Designing a helical minibinder against an HPt domain-containing protein

The target is an HPt domain-containing protein from an unclassified member of the Bacteroidota; the sequence used may be one domain of a longer protein. HPt domains are best known for passing phosphoryl groups along bacterial signalling relays.

Target sequence: MINLNYLKVNTDNDVTMITALLEMYKSQIQVQKLGLQKAFDEKNWGELGEVAHKAKNSFQIVGMQDEANNLQQLEILCQKEQDIHLYKDFLDRFIVACDNSVKEIEDGIDLS

The binder is a 77-residue minibinder whose first two helices supply most of the interface.

Starting binder sequence: SIEDAKKRPRKELEKHAQTAAEALEKEIKELPETKDEELRKRLLKRYKRVYNLIEQFEVPELAEILKRIKKLLEANQ

Modelled complex:
């Protein structure tokens, strides 16, 4: 679930700017969703970790801290190439989180 | 292919990011016209935070506009 506190504090509650930043987020998270899936399918664990790092930042911007922590764990595991059998679970959770966050924004998130 | 599927969202990201950065640049360019010094300081602080948010997205295509914005922020300190 999105938490707008970080965006509100850093924009001084500028609704127009928050709206623009959320549009950036929606576009970026779609690129990252495709990128994480591609890296996983190609077994490119270095790239998987790089996309996980970027997606962590994206979730931090929209206040999805539990999902950011999940991707930080994936990033660390990819750096060590450890627990590869778990990467599918990280990917599946990530995709669900991306889709839920986009739906939340599109259903009319309260910016006031 | 996945690379082809990424082209449209990547173009949309670049478009939205450019729009947000241009909006910020425009606001900063109007800052010298603000006569209320306390308001001007608050706006400058807000614009620095918004600059940091846009930079946090790490969109490479914004490199030149972000350099311009950074210079504008420095000129208004």
């Amino acid at each position: 679930m999105i938490n707008l506190n970080y965006l509100k504090v850093n924009t001084d509650n500028d609704v127009t700017m928050i709206t623009a930043l959320l549009e950036m987020y929606k576009s970026q998270i779609q690129v990252q969703k495709l990128g994480l899936q591609k890296a996983f399918d190609e077994k490119n664990w270095g790239e998987l970790g790089e996309v996980a790092h970027k997606a962590k930042n994206s979730f931090q911007i929209v206040g999805m801290q539990d999902e950011a922590n999940n991707l930080q764990q994936l990033e660390i595991l990819c750096q060590k190439e450890q627990d590869i059998h778990l990467y599918k679970d990280f990917l599946d959770r990530f995709i669900v989180a991306c889709d839920n966050s986009v739906k939340e924004i599109e259903d009319g998130i309260d910016l006031s | 292919s996945i690379e082809d599927a990424k082209k449209r969202p990547r173009k949309e990201l670049e478009k939205h990011a450019q729009t947000a950065a241009e909006a910020l640049e425009k606001e900063i360019k109007e800052l010298p016209e603000t006569k209320d010094e306390e308001l001007r300081k608050r706006l400058l602080k807000r614009y620095k935070r918004v600059y940091n948010l846009i930079e946090q997205f790490e969109v490479p295509e914004l490199a030149e506009i972000l350099k311009r914005i950074k210079k504008l922020l420095e000129a208004n300190q």

The site lies mostly on the target's helices. Its middle is largely nonpolar, with Y6, L7, M17, A20, L21, M24, Y25 and I61, while V31 and L34 extend it to one side. Polar residues such as N10, Q28, Q30 and N57 are mixed in, and two acids, D12 and D14, sit in a loop. In the starting model, helix 1 of the binder ran over M24, Q28, Q30 and L34, and helix 2 covered T11, M17, Y6, L7, N10 and I61. The binder's F57 sat among L21, M24, Y25 and I61.

Every effect described here rests on how a structure prediction model judged the interface; the structures are computed as well, and nothing was measured. Each variant was compared with the parent sequence, meaning the best design up to that point, and a mutation was carried forward only if it improved on that parent.

The first variant carried A20->D, in helix 1 of the binder. The original alanine made only loose contact with the target's M17, A20 and M24. The variant was predicted to bind much more weakly, so the parent sequence stayed as it was. D20 rested against the target's A20, and the binder's R49 gained a salt bridge with D12, but K6 lost L34, and both L13 and H16 lost M24. A likely reason is that a charged side chain suits this nonpolar patch poorly.

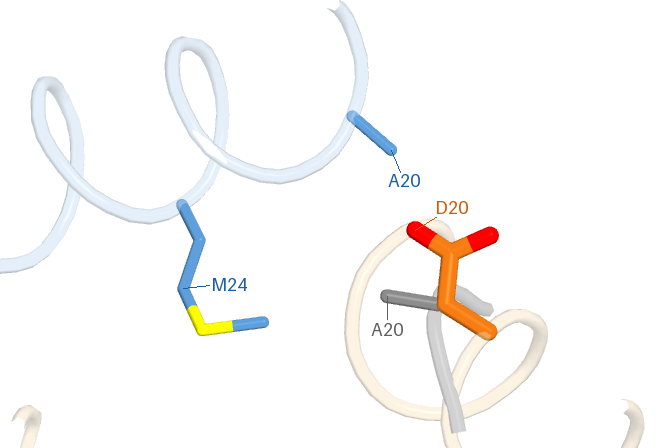
Close-up of A20->D, with the old side chain in gray, the new one in orange and the target's A20 and M24 in blue. Each close-up shows one of several predicted models, with close polar atoms joined by dashes; the text counts only contacts that most of the models share.

Next came P9->E, near the start of helix 1, where the proline lay against the target's Q30. The variant was predicted to bind about as well as the parent sequence, which was therefore kept. E9 still lay against Q30, and no other contact changed. The target's polar glutamine probably accommodates either side chain.

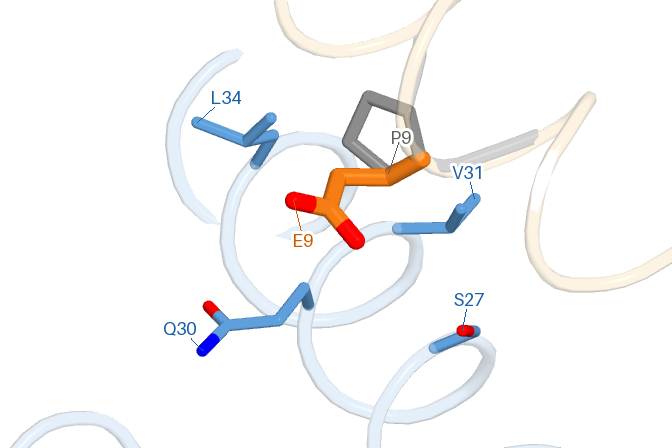
Close-up of P9->E, with the target's S27, Q30, V31 and L34.

Q56->L changed a helix 2 residue that hydrogen-bonded to the target's Y6 and also rested on I61. This variant was predicted to bind much more weakly, and the parent sequence kept its glutamine. The model did not settle on a reliable placement for the variant, so its contacts cannot be read. Leucine's side chain cannot form hydrogen bonds, which may be part of the cost.

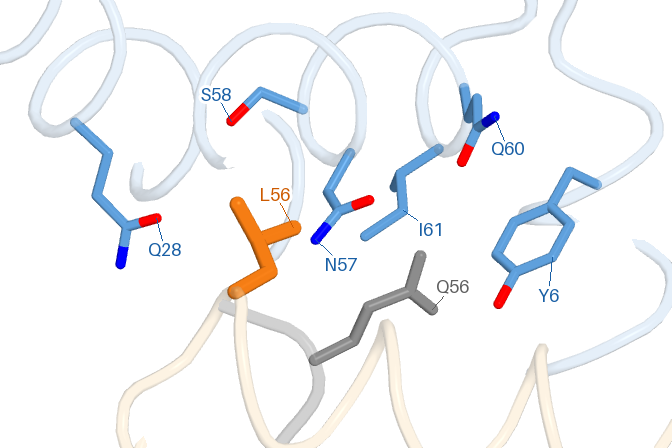
Close-up of Q56->L, with the target's Y6, Q28, N57, S58, Q60 and I61.

Q56->F tested an aromatic side chain at the same position, again replacing the contacts with Y6 and I61. Much weaker binding was predicted here too, and the parent sequence did not change. Once more the binder's placement was unreliable. Phenylalanine is large and nonpolar, and like leucine it cannot replace the side-chain hydrogen bond to Y6.

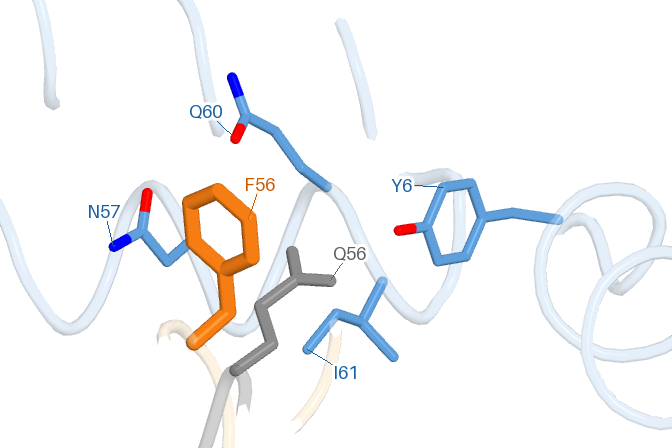
Close-up of Q56->F, with the target's Y6, N57, Q60 and I61.

Q56->E kept a polar side chain of similar size but made it negatively charged. The residue it replaced was the same glutamine, bonded to Y6 and resting on I61. The variant was predicted to bind more weakly, though the drop was smaller than with leucine or phenylalanine, and Q56 was retained. E56 had only loose contact with Q28, N57 and I61, and the bond to Y6 was gone, while the binder's L53 gained L21. The added charge may be what this position tolerates poorly, since size barely changed.

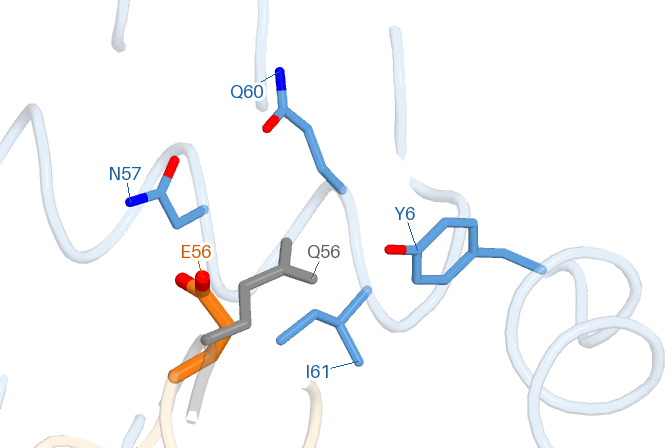
Close-up of Q56->E, with the target's Y6, N57, Q60 and I61.

I2->W enlarged a residue at the very start of helix 1, where isoleucine lay against the target's K38. The variant was predicted to bind about equally well, and I2 remained in the parent sequence. W2 kept K38 and added L34. The larger aromatic surface reached one more residue, yet this brought no clear predicted gain, perhaps because the contact is at the edge of the interface.

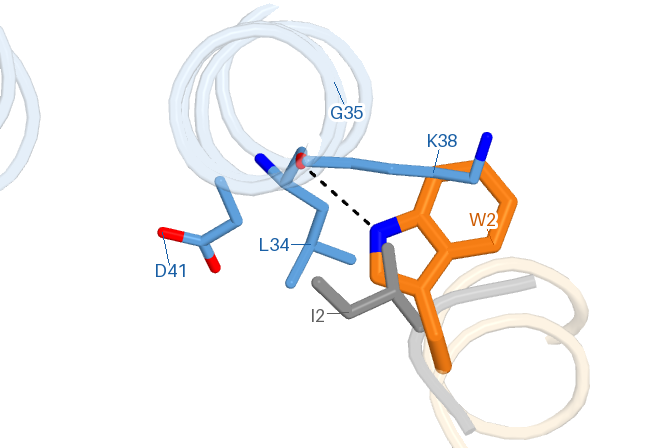
Close-up of I2->W, with the target's L34, G35, K38 and D41.

R46->Y replaced a helix 2 arginine that rested on the target's T11 and D12. The variant was predicted to bind much more weakly, and R46 stayed. No dependable placement emerged, so there are no new contacts to interpret. Tyrosine lacks the positive charge that arginine can offer to the nearby acids, a plausible reason for the loss.

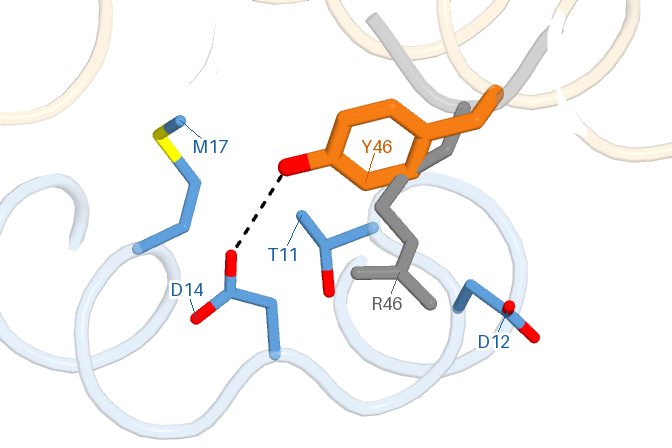
Close-up of R46->Y, with the target's T11, D12, D14 and M17.

R49->V altered another helix 2 arginine, one whose side chain hydrogen-bonded to the backbone of the target's V9 and lay against N10. Predicted binding was again much weaker, and the arginine was kept. V49 still touched N10 but lost the bond to V9. Elsewhere, Q56 lost its bond to Y6, H16 lost M24, and L53 exchanged N10 for L21 and I61; P9 gained S27. Valine is shorter and has no polar group in its side chain, so it probably could not replace what the arginine did.

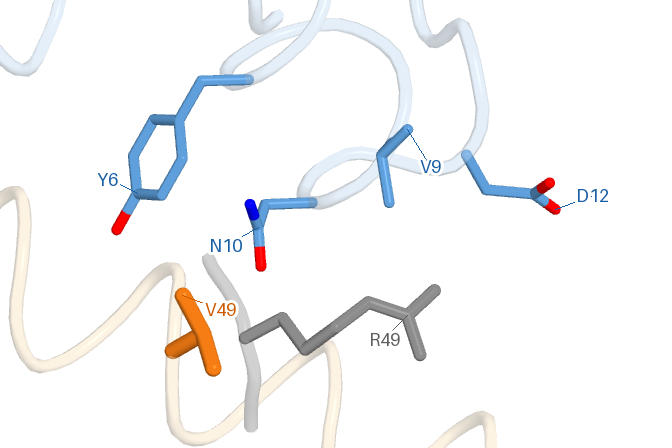
Close-up of R49->V, with the target's Y6, V9, N10 and D12.

I2->M returned to the start of helix 1 and to the isoleucine resting on K38. The variant was predicted to bind about as well as its parent, which was left unchanged. M2 had no lasting contact with the target. Because neither the larger tryptophan nor this loss of contact mattered much, position 2 probably contributes little.

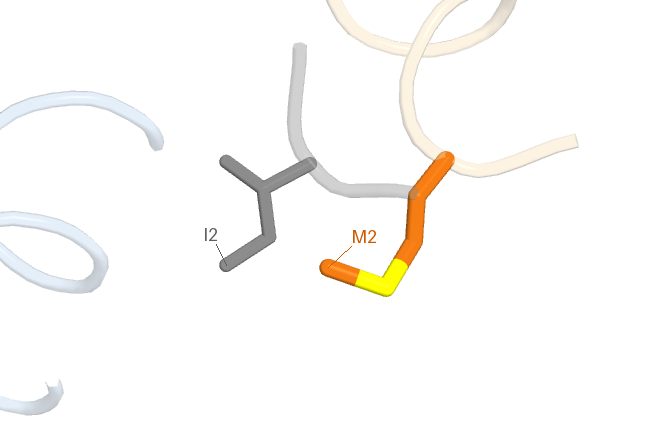
Close-up of I2->M, with the old binder laid onto the new pose and no target residue close enough to be drawn.

I54->M changed a helix 2 residue that only grazed the target's L21. Predicted binding was about the same, and I54 stayed. M54 sat more firmly against L21, and several neighbors shifted: L13 exchanged M24 for V31, H16 gained a hydrogen bond to S27, the backbone of Q56 gained one to N57, and K6 lost L34. One nonpolar side chain had replaced another, which fits the small effect.

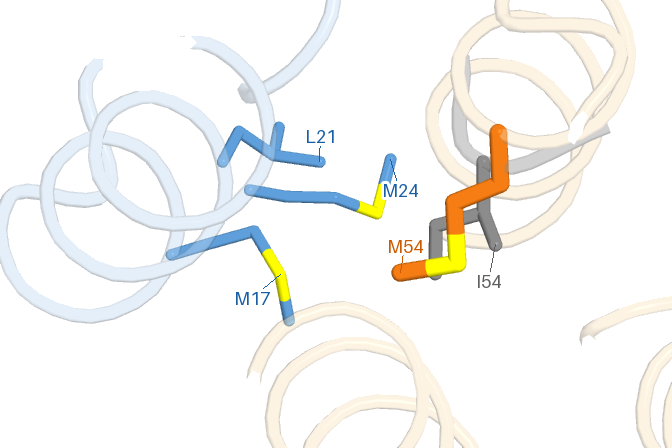
Close-up of I54->M, with the target's M17, L21 and M24.

A23->L enlarged a helix 1 residue that had no lasting contact with the target. This variant was predicted to bind more tightly, so L23 was carried forward into the parent sequence. The leucine reached T16 and M17; P9 also gained V31, while L13 lost M24. The likely benefit is added nonpolar contact, especially with M17.

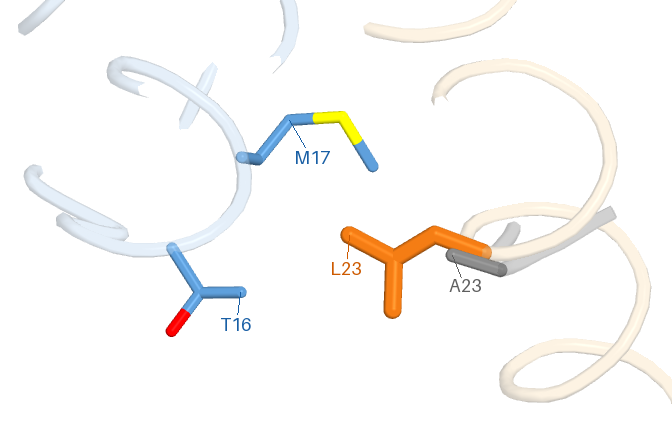
Close-up of A23->L, with the target's T16 and M17.

With L23 in place, R46->K exchanged one positively charged side chain for another. In this parent sequence R46 rested on T11 and D12 and formed a salt bridge with D12. The variant was predicted to bind more tightly, and K46 joined L23 in the parent sequence. The lysine touched T11, D12 and D14, with its salt bridge now to D14, and the binder's E58 gained a hydrogen bond to H53. Both side chains can pair with an acid, so charge alone does not explain the gain; the wider contact with the acidic loop may.

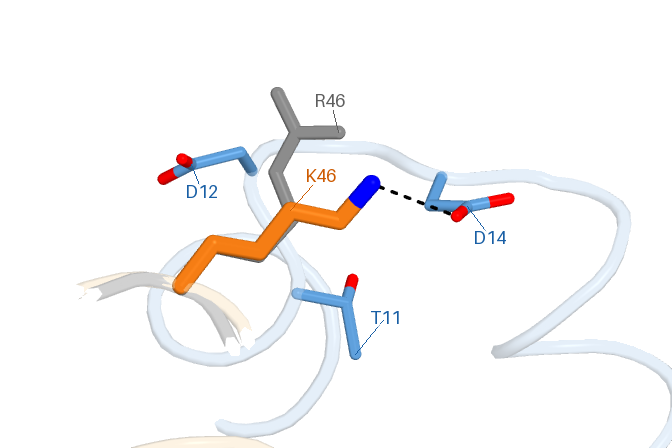
Close-up of R46->K, with the target's T11, D12 and D14.

E27->H, near the end of helix 1, replaced a glutamate lying close to the target's D14, where two negative charges faced each other. The variant was predicted to bind about equally well, and E27 was kept. H27 made only slight contact with M17. Removing the like charge brought no clear benefit, so the repulsion was probably costing little.

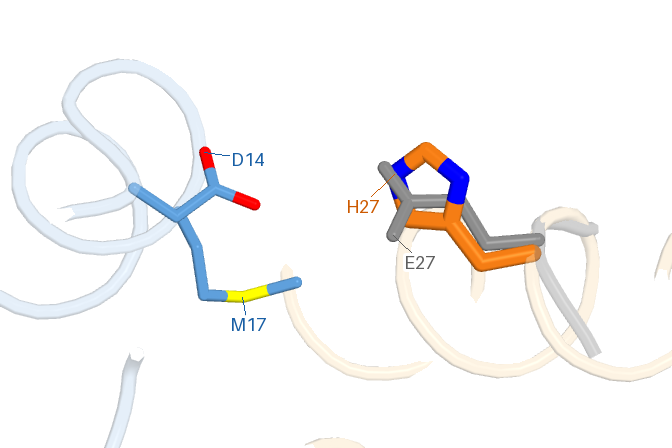
Close-up of E27->H, with the target's D14 and M17.

P9->I revisited the proline, which in the current parent sequence touched Q30, V31 and L34. Predicted binding was essentially unchanged, and the proline stayed. I9 touched the same three residues, and K6 gained L34. One nonpolar side chain took over from another, in keeping with so small an effect.

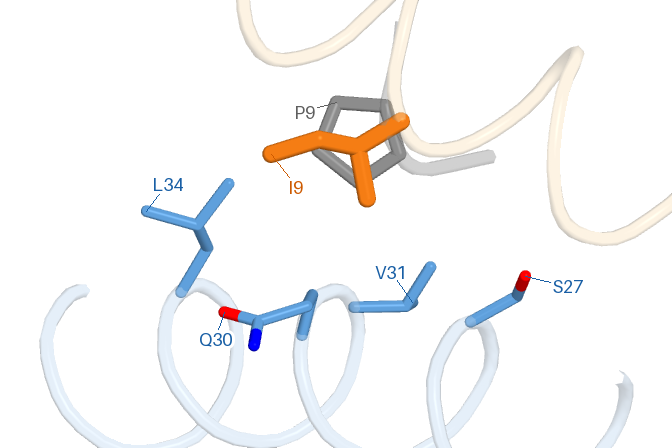
Close-up of P9->I, with the target's S27, Q30, V31 and L34.

F57->T shortened an aromatic residue at the end of helix 2. F57 touched M24, Y25, Q28 and I61, and its backbone hydrogen-bonded to Q28. The variant was predicted to bind more weakly, so the phenylalanine was retained. T57 kept M24 and Q28 but lost Y25, I61 and the backbone bond. L53 also lost Y6 and N10, and R49 lost its salt bridge with D12, although R42 gained one. Threonine is much smaller and less greasy, and probably leaves the nonpolar pocket underfilled.

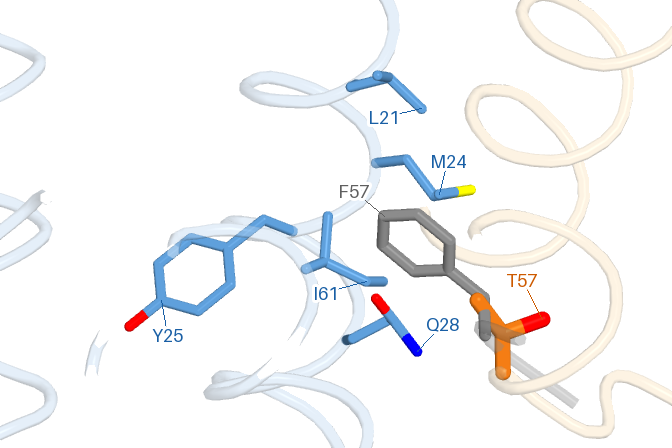
Close-up of F57->T, with the target's L21, M24, Y25, Q28 and I61.

L23->Q put a polar side chain where the leucine rested on T16 and M17. It was predicted to bind more weakly, and L23 stayed in the parent sequence. Q23 had no lasting contact with the target, and P9 lost V31 and L34; L13 moved from V31 to M24, and F57 gained L21. Like the original alanine, glutamine did not supply the nonpolar contact with M17 that leucine made, which probably explains the drop.

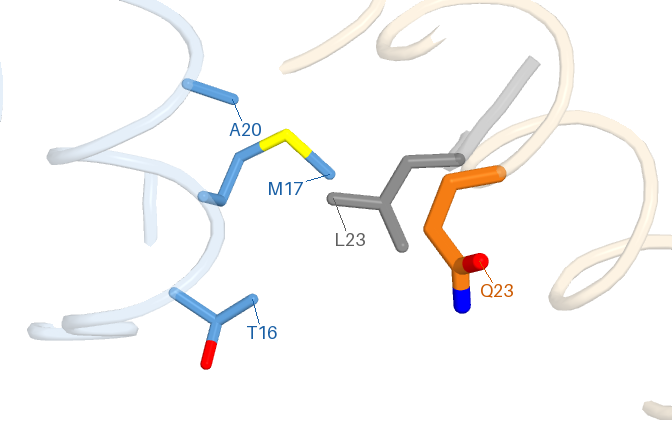
Close-up of L23->Q, with the target's T16, M17 and A20.

A17->H enlarged a small helix 1 residue resting on the target's M24. The variant was predicted to bind about as well as the parent sequence, which was not changed. H17 still rested on M24. P9 lost Q30, V31 and L34, while the binder's A20 gained the target's A20, I54 gained M24, and Q56 gained a hydrogen bond to Q60. These gains and losses may roughly cancel.

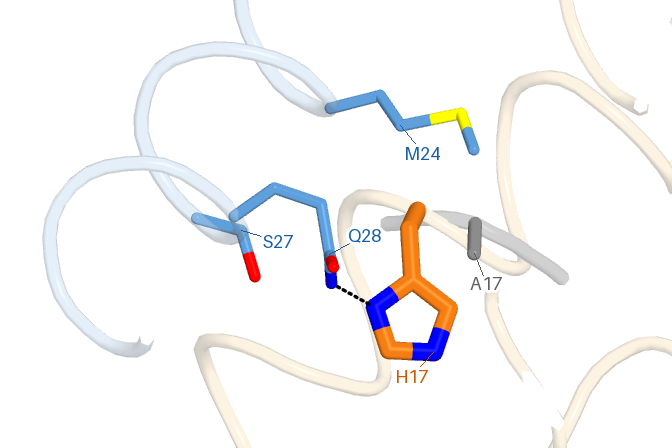
Close-up of A17->H, with the target's M24, S27 and Q28.

I54->R placed a long, charged side chain where isoleucine made light contact with L21 and M24. The variant was predicted to bind much more weakly, and I54 was kept. The model gave no trustworthy placement for it. A positive charge facing two nonpolar residues is a likely cause, especially as methionine had been tolerated here.

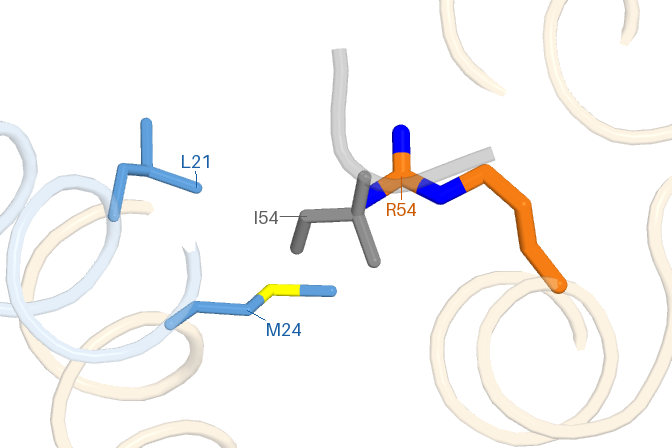
Close-up of I54->R, with the variant laid onto the earlier design's pose and the target's L21 and M24 drawn.

The best design overall was therefore the starting binder with A23->L and R46->K. It was predicted to bind much more tightly than the starting design.

Final binder sequence: SIEDAKKRPRKELEKHAQTAAELLEKEIKELPETKDEELRKRLLKKYKRVYNLIEQFEVPELAEILKRIKKLLEANQ

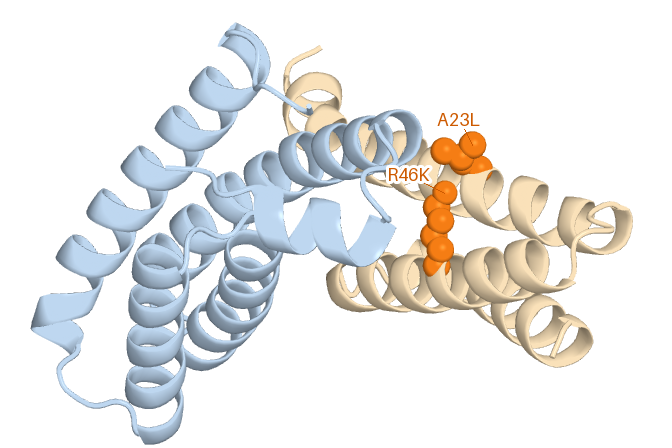
The whole final complex, with the target in pale blue, the binder in pale orange and the side chains that differ from the start as orange spheres.

For this target, the predictions favor a binder that covers the nonpolar middle of the site and meets the acidic loop with positive charge. On helix 1, position 23 wants a nonpolar side chain long enough to reach M17: leucine did better than both alanine and glutamine. Position 20 should stay small and uncharged, at least to the extent that one aspartate variant can show.

On helix 2, position 46 wants a positive charge near D12 and D14. Lysine was favored over arginine, and tyrosine did badly. Position 49 favors arginine over valine, in keeping with its polar contacts around V9 and N10 and, in the final model, a salt bridge with D12. Position 56 favors glutamine, which bonds to Y6 and rests on I61; leucine, phenylalanine and glutamate all lost out. Position 57 favors the broad aromatic surface of phenylalanine against M24, Y25 and I61, although threonine was the only alternative tried. Position 54 accepts isoleucine or methionine but not arginine.

Positions 2, 9, 17 and 27 tolerated every change tried, so they look like better places to adjust other properties than to look for gains in predicted affinity. The main things to avoid are charge against the nonpolar middle, loss of positive charge beside the acidic loop, and replacement of the glutamine that meets Y6.